Researcher: The target is 50S ribosomal protein L7 from the FCB group, with this sequence: MKSRGTPVNQRNDQPSVTGLLGLGVRAGQVRGGAEAVKKSIHGGKSRLVILAGDASEGTKRSFRRLAGSRGVPVLECHTRLELGACLDRAPMAVLSISDRHLASGMLKKASPEGND

The starting nanobody, numbered sequentially, is: QVQLVESGGGLVQPGGSLRLSCAASGRDFRYDMMNWVRQPPGKGLEWVSGIENPQRTPTYADSVEGRFTIIRDNDKKMVYLQMTSLKTEDTAVYYCARTSPLDPKFKYEGQGTQVTVSS

In silico complex, binder last:
């Protein structure tokens, strides 16, 4: 995670994709909230689902099943507050990334050694 | 190119157990979501379970959760499906399939393995 002048956590036990999320939001490639994400998955437009770490277990299970049934990978990271903030909205449990290259980059950044 | 070979199917009584194996050959599959998908007689393909690499969190269809376990071994290039408490409705051809964010379609590259649960 990169923020303005603030030291970032050097540990790899909490993945951060905030910069890539910012790029995705500016490019219109991020949808947030349960209904929008379900629609994106059903419509075949989702390339990655992000679940907030503090989302309820029921919510996590539900979206992992839906995404999995459509072959869409899931990444659990950040908090509901952080995910909502990236869209300038209230806290939310789930985002969908529609750009395949951003999705691939987020997955690689989340891996301990990278997936190249 | 990756080739996926399924094995471990067979005939088993209800309540029984089986372990399916999926062997990947060729290039690195570590970046892909790996999945089990089944086709019951006279029905379409049904996603059963998946497991992605970065966090290796297994995910299951509602109908198999609690009974099936997906396991991924990247070093051996293997994916397994441990099935317990089998029911007649689990009868199907089981396929191993991969997906990736760059190409999000299920990739079926093997012939599948038949599981028959007969009372």
């Amino acid at each position: 995670m990169k923020s303005r002048g603030t030291p970032v956590n050097q540990r790899n036990d909490q993945p951060s994709v905030t910069g890539l999320l910012g790029l995705g939001v500016r490019a219109g490639q991020v949808r947030g909230g349960a209904e929008a994400v379900k629609k994106s998955i059903h419509g075949g437009k989702s390339r990655l689902v992000i679940l907030a770490g503090d989302a309820s277990e029921g919510t996590k299970r539900s979206f992992r099943r839906l995404a999995g049934s459509r072959g869409v990978p899931v990444l659990e990271c950040h908090t509901r507050l952080e995910l909502g903030a990236c869209l300038d909205r209230a806290p939310m449990a789930v985002l969908s990334i529609s750009d395949r290259h951003l999705a691939s980059g987020m997955l690689k950044k989340a891996s301990p050694e990278g997936n190249d | 190119q990756v080739q996926l070979v399924e094995s471990g199917g067979g005939l088993v009584q209800p309540g029984g157990s089986l372990r399916l194996s999926c062997a990947a050959s060729g290039r690195d599959f570590r970046y892909d979501m790996m999945n089990w998908v089944r086709q019951p007689p006279g029905k379409g393909l049904e996603w059963v379970s998946g497991i992605e690499n970065p966090q290796r969190t297994p995910t299951y269809a509602d109908s198999v959760e609690g009974r099936f376990t997906i396991i991924r071994d990247n070093d051996k290039k293997m994916v397994y499906l441990q099935m317990t408490s089998l029911k007649t409705e689990d009868t199907a051809v089981y396929y191993c399939a991969r997906t990736s964010p760059l190409d999000p379609k299920f990739k079926y590259e093997g012939q599948g393995t038949q599981v028959t649960v007969s009372s």

Modeller: All structures and binding outcomes here are computed predictions, with no experiment behind them.

Researcher: Is tryptophan in place of the binder's Met33 worth it?

Modeller: Probably not; binding is predicted to fall. Neither the starting design nor this variant settles into a reliable position on the target, so there are no contacts to explain why.

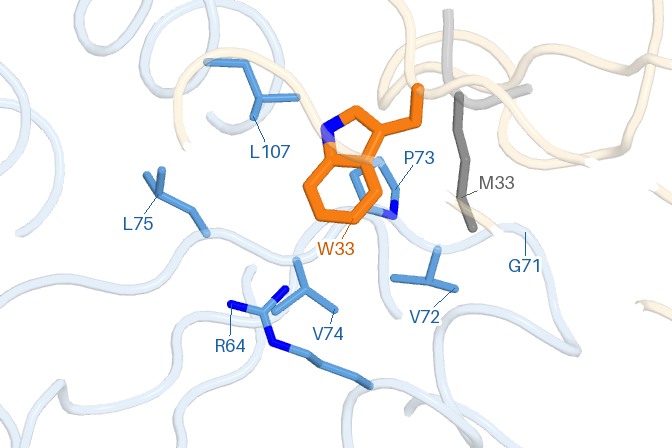
Tryptophan (orange) in place of Met33 (gray), with target residues in blue, including Gly71, Val72 and Pro73. Here and below, any dashes link polar atoms that lie close in one sampled model; some don't hold up in repeat predictions, and the text doesn't count them.

Researcher: How would you describe the impact of glutamine in place of Glu52?

Modeller: Positive for predicted binding, making this the best design so far. A credible complex now appears, with Gln52 lying against the target's Pro73 and Val74 and hydrogen bonding to the Val74 backbone. An amide can donate a hydrogen bond where a carboxylate cannot, which may suit this target strand.

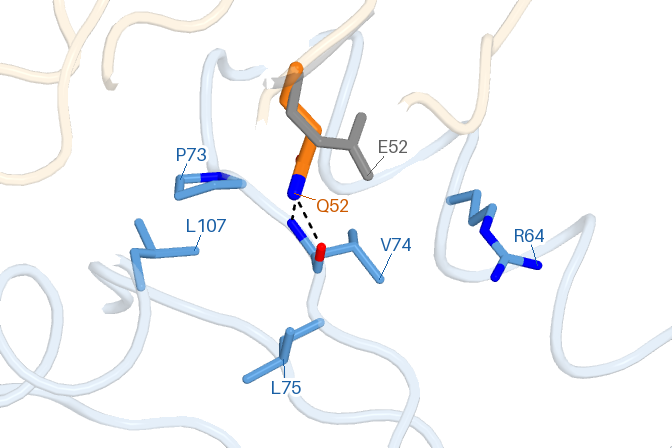
Glutamine in place of Glu52, with the target's Pro73, Val74 and Leu75.

Researcher: Will glutamate in place of Gln52, with asparagine in place of Gln55, let the binder engage more strongly?

Modeller: No, far less strongly, by prediction. Gln55 had rested against the target's Leu75 and Glu76, hydrogen bonding to the Glu76 backbone, and the variant has no dependable placement. Undoing the helpful substitution at 52 probably contributes, and asparagine may be too short, but their effects aren't separated.

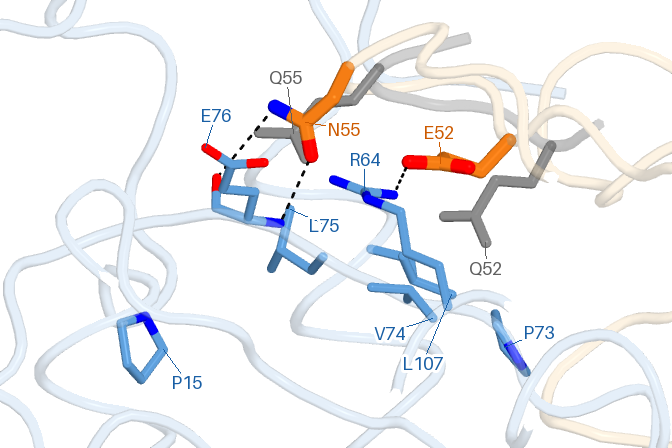
Glutamate in place of Gln52 and asparagine in place of Gln55, with the target's Pro73 through Glu76.

Researcher: True or false: relative to the best design so far, asparagine in place of Phe106 would favor binding.

Modeller: False; it is predicted to disfavor binding strongly. Phe106 covers the target's Ser69, Arg70 and Gly71, where a helix ends. With asparagine, no convincing complex emerges, perhaps because a small polar group cannot replace the ring's broad surface.

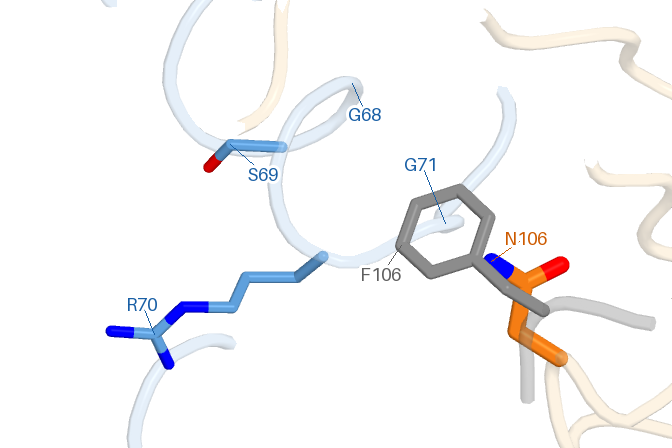
Asparagine in place of Phe106, with the target's Gly68 through Gly71.

Researcher: I'm thinking about threonine in place of Arg30. Worth it?

Modeller: Not for binding; no change is expected, so Arg30 stays. Its salt bridge to the target's Glu113 gives way to a glancing contact. Elsewhere, the target's Arg65 loses a hydrogen bond with the binder's Tyr60 backbone and a salt bridge with the binder's Glu65. These links appear to be dispensable here.

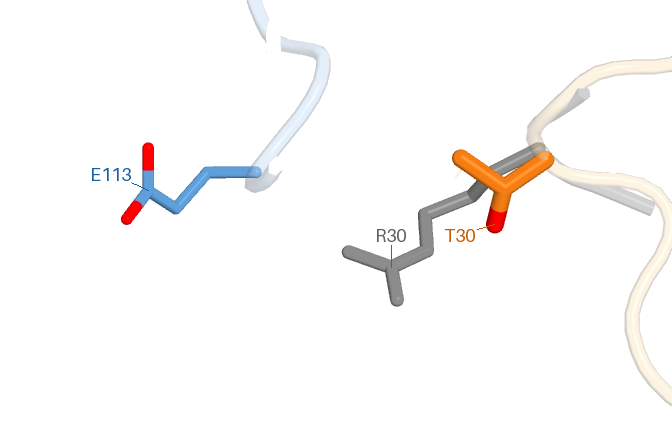
Threonine in place of Arg30, with the target's Glu113.

Researcher: What impact would aspartate in place of Thr59 have?

Modeller: Most likely negative, according to the prediction. Thr59 sits against the target's Arg64, so an acid might look attractive, yet the variant cannot be placed with confidence. Threonine's fit may matter more than a possible charge pair.

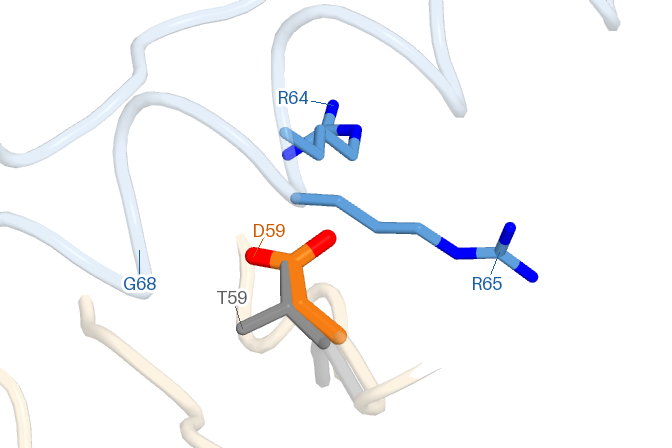
Aspartate in place of Thr59, with the target's Arg64, Arg65 and Gly68.

Researcher: Will serine in place of Leu102 strengthen the binder's hold?

Modeller: No, it is predicted to hold about as strongly, and leucine stays. Leu102 leans on the target's helical Arg100, His101 and Ser104, whereas serine only grazes Arg100 and Ser104. The binder's Asp75 also comes near the target's similarly charged Asp116. Leucine's bulk seems to add little.

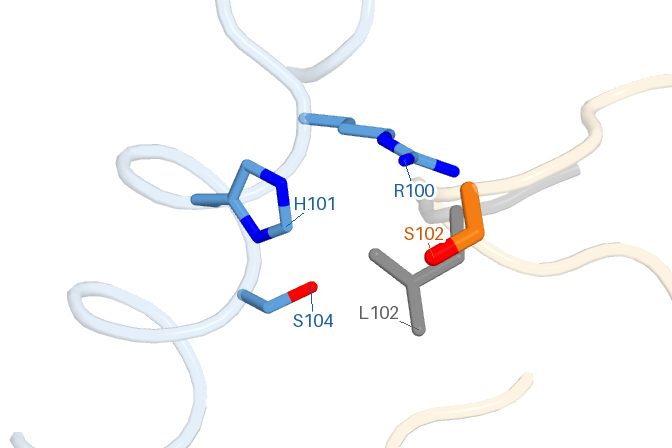
Serine in place of Leu102, with the target's Arg100, His101 and Ser104.

Researcher: True or false: arginine in place of Gln55 would improve on the best design so far.

Modeller: False; weaker binding is predicted. Arginine could in principle pair with the target's Glu76, but the binding arrangement becomes uncertain. Glutamine's hydrogen bond goes to that residue's backbone, and a longer, charged side chain may not reproduce the geometry.

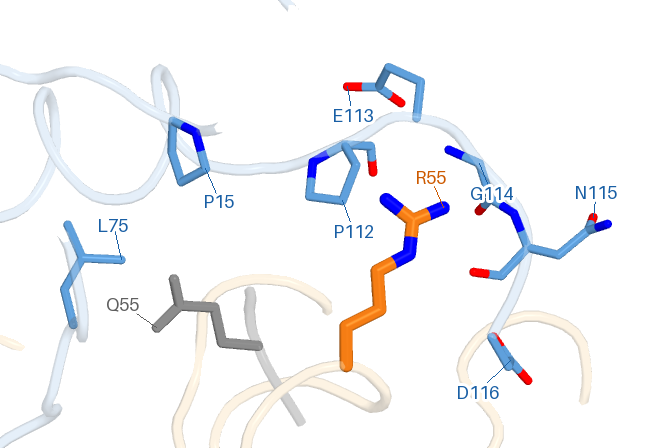
Arginine in place of Gln55, laid onto the earlier design's pose, with the target's Leu75 and Pro112 through Asp116.

Researcher: Would histidine in place of Gln55 be worthwhile?

Modeller: Probably not; binding is predicted to drop, with no trustworthy placement. Histidine can form hydrogen bonds, but its rigid ring may not meet the target's Leu75 and Glu76 as the flexible glutamine does.

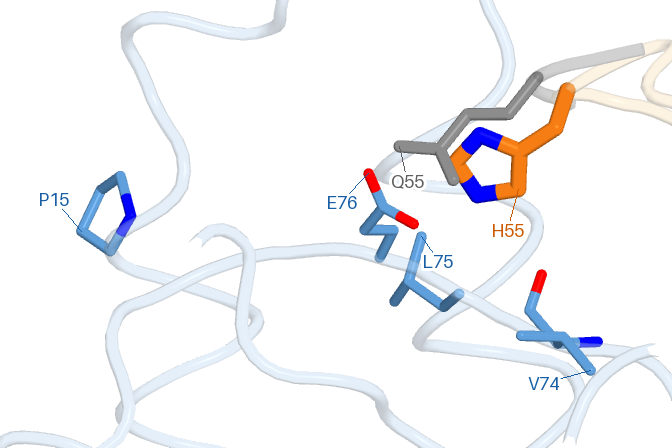
Histidine in place of Gln55, with the target's Val74, Leu75 and Glu76.

Researcher: How would you rate threonine in place of Gln52 together with aspartate in place of Lys107?

Modeller: Negative for predicted binding, and the complex is no longer well defined. The binder's Lys107 has no consistent target contact, so suspicion falls on losing Gln52's bond to the target's Val74. The charge reversal at 107 could also contribute.

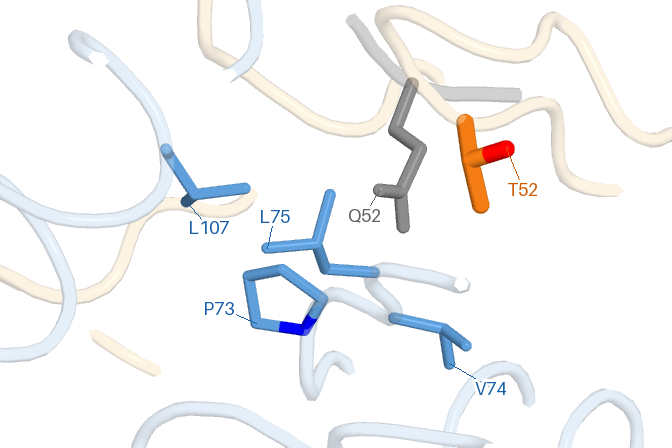
Threonine in place of Gln52, with the target's Pro73, Val74 and Leu75.

Researcher: Will threonine in place of Phe106 let the binder engage more strongly?

Modeller: No, less strongly, the prediction says. Where the ring met the target's Ser69 through Gly71, no contacts can now be trusted. As with asparagine, this suggests that a small polar side chain offers the helix end too little surface.

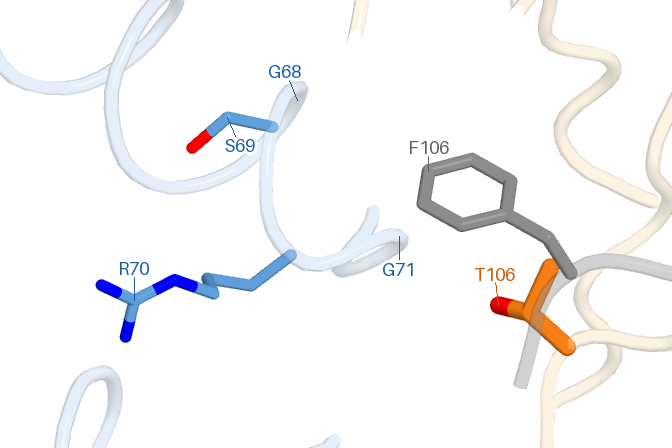
Threonine in place of Phe106, with the target's Gly68 through Gly71.

Researcher: True or false: isoleucine in place of Gln52, plus tryptophan in place of Gln55, would favor binding.

Modeller: False; the pair is expected to weaken it, and no clear docking position remains. Both amides that bonded to the target's backbone, at Val74 and Glu76, are gone. Hydrophobic bulk seems a poor replacement, though neither substitution can be blamed alone.

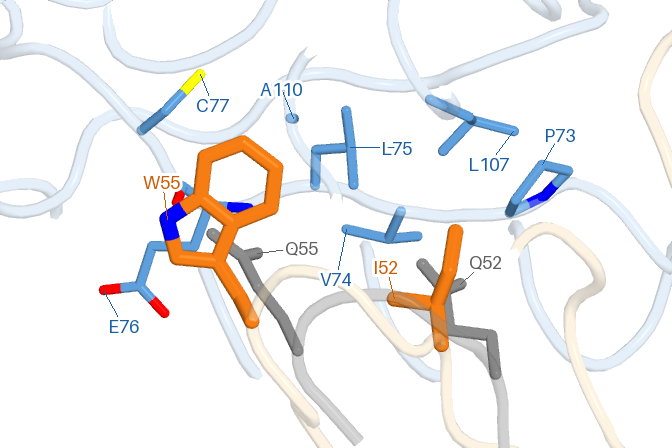
Isoleucine in place of Gln52 and tryptophan in place of Gln55, with the target's Pro73 through Cys77.

Researcher: What about tyrosine in place of Arg30 with methionine in place of Pro58? Worth it?

Modeller: Probably, yes. A gain in binding is predicted, and both join Gln52 in the best design so far. Tyr30 gives up the salt bridge with the target's Glu113 and only brushes its Ser111 and Pro112. Position 58 has no lasting target contact before or after. The contacts don't explain the gain or say which substitution earns it.

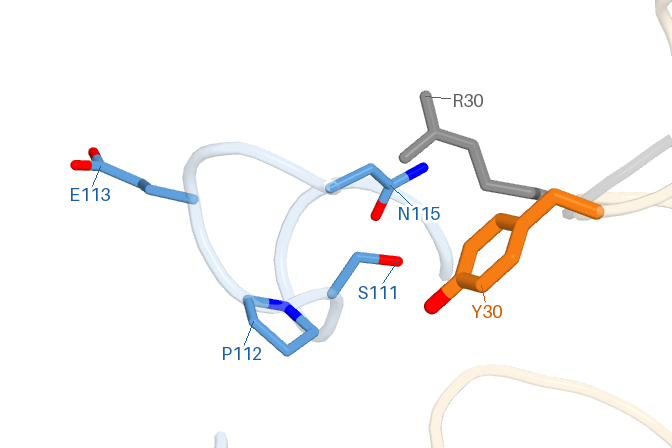
Tyrosine in place of Arg30, with the target's Ser111, Pro112 and Glu113.

Researcher: On this background, how would you describe the impact of tryptophan in place of Met33?

Modeller: Strongly negative, by prediction. Met33 nestles against the target's Gly68 and Gly71, and with tryptophan the binder has no reliable position. Glycines allow a close approach to the backbone, which may leave too little room for a rigid double ring.

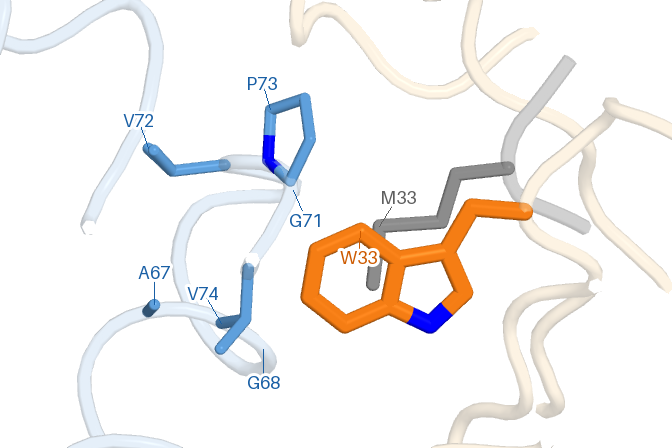
Tryptophan in place of Met33, with the target's Ala67, Gly68 and Gly71.

Researcher: Will glycine in place of Pro104 let the binder grip more strongly?

Modeller: Yes, a stronger grip is predicted, and Gly104 is carried forward. Proline pressed against the target's Arg47, which glycine hardly reaches. However, the binder's Pro101 gains a backbone hydrogen bond to Arg47 and contact with the target's Ala103. Added flexibility may let the loop settle better.

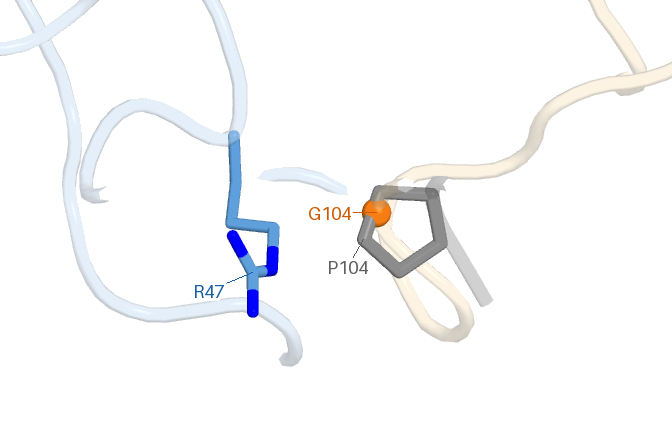
Glycine in place of Pro104, with the target's Arg47.

Researcher: True or false: phenylalanine in place of Tyr31 would favor binding over the best design so far.

Modeller: False; predicted binding is about the same, so tyrosine stays. Tyr31 contacts the target's Lys108 and Gly114 and hydrogen bonds to the backbone of Gly114 and Asn115. Phenylalanine lacks those bonds but lies against Lys108, Ser111 and Asn115, suggesting that the hydroxyl is optional.

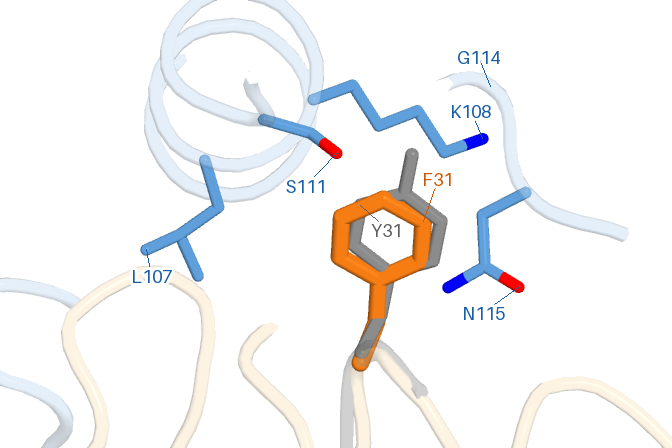
Phenylalanine in place of Tyr31, with the target's Lys108, Ser111, Gly114 and Asn115.

Researcher: Is valine in place of Arg56 worth it?

Modeller: Probably, yes. Binding is predicted to improve, and Val56 is kept. Neither side chain holds a steady contact with the target. Nearby, the binder's Pro54 gains contact with the target's Leu107, while the binder's Thr57 leaves the target's Arg64. The benefit may be indirect, through a shift in the loop.

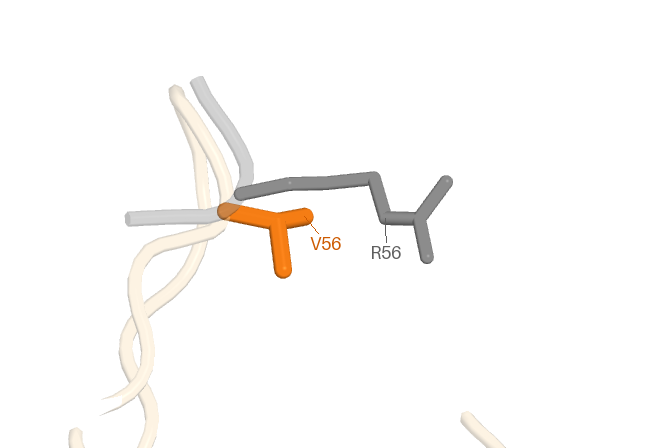
Valine in place of Arg56, with no target residue close enough to be drawn.

Researcher: Which design is best overall?

Modeller: The one combining Tyr30, Gln52, Val56, Met58 and Gly104. It is predicted to bind far better than the start, with moderate confidence in the modelled interface. Its sequence is: QVQLVESGGGLVQPGGSLRLSCAASGRDFYYDMMNWVRQPPGKGLEWVSGIQNPQVTMTYADSVEGRFTIIRDNDKKMVYLQMTSLKTEDTAVYYCARTSPLDGKFKYEGQGTQVTVSS

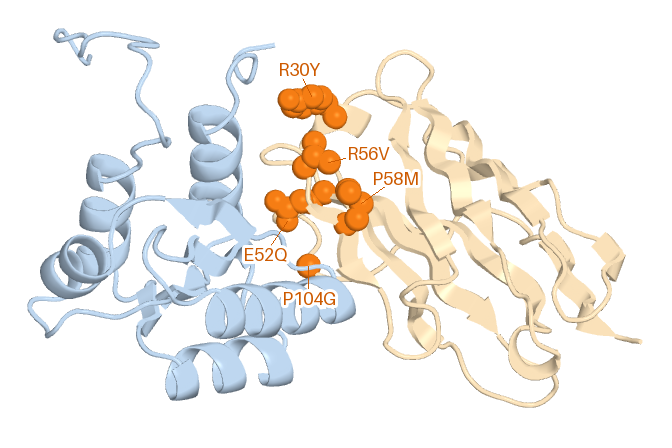
The whole final complex, with the target pale blue, the binder pale orange and the side chains that differ from the start as orange spheres.

Researcher: What does this target want from a binder?

Modeller: The predictions favor glutamines at binder positions 52 and 55, hydrogen bonding to the target's strand backbone at Val74 and Glu76. Around the neighboring helix end, they favor flexible Met33 against the target's Gly68 and Gly71, and aromatic Phe106 against its Arg70 and Gly71. Glycine is preferred to proline at 104, and valine to arginine at 56, possibly for loop shape. Tyr30 and Met58 are supported only as a pair.

The binder's Asp62 and Glu65 form modelled salt bridges with the target's Arg65 and Arg61 respectively, though no variant changes them. Tyr31's hydroxyl and Leu102's bulk seem optional. The predictions argue against replacing either glutamine, and against tryptophan at 33, aspartate at 59 or a small polar side chain at 106.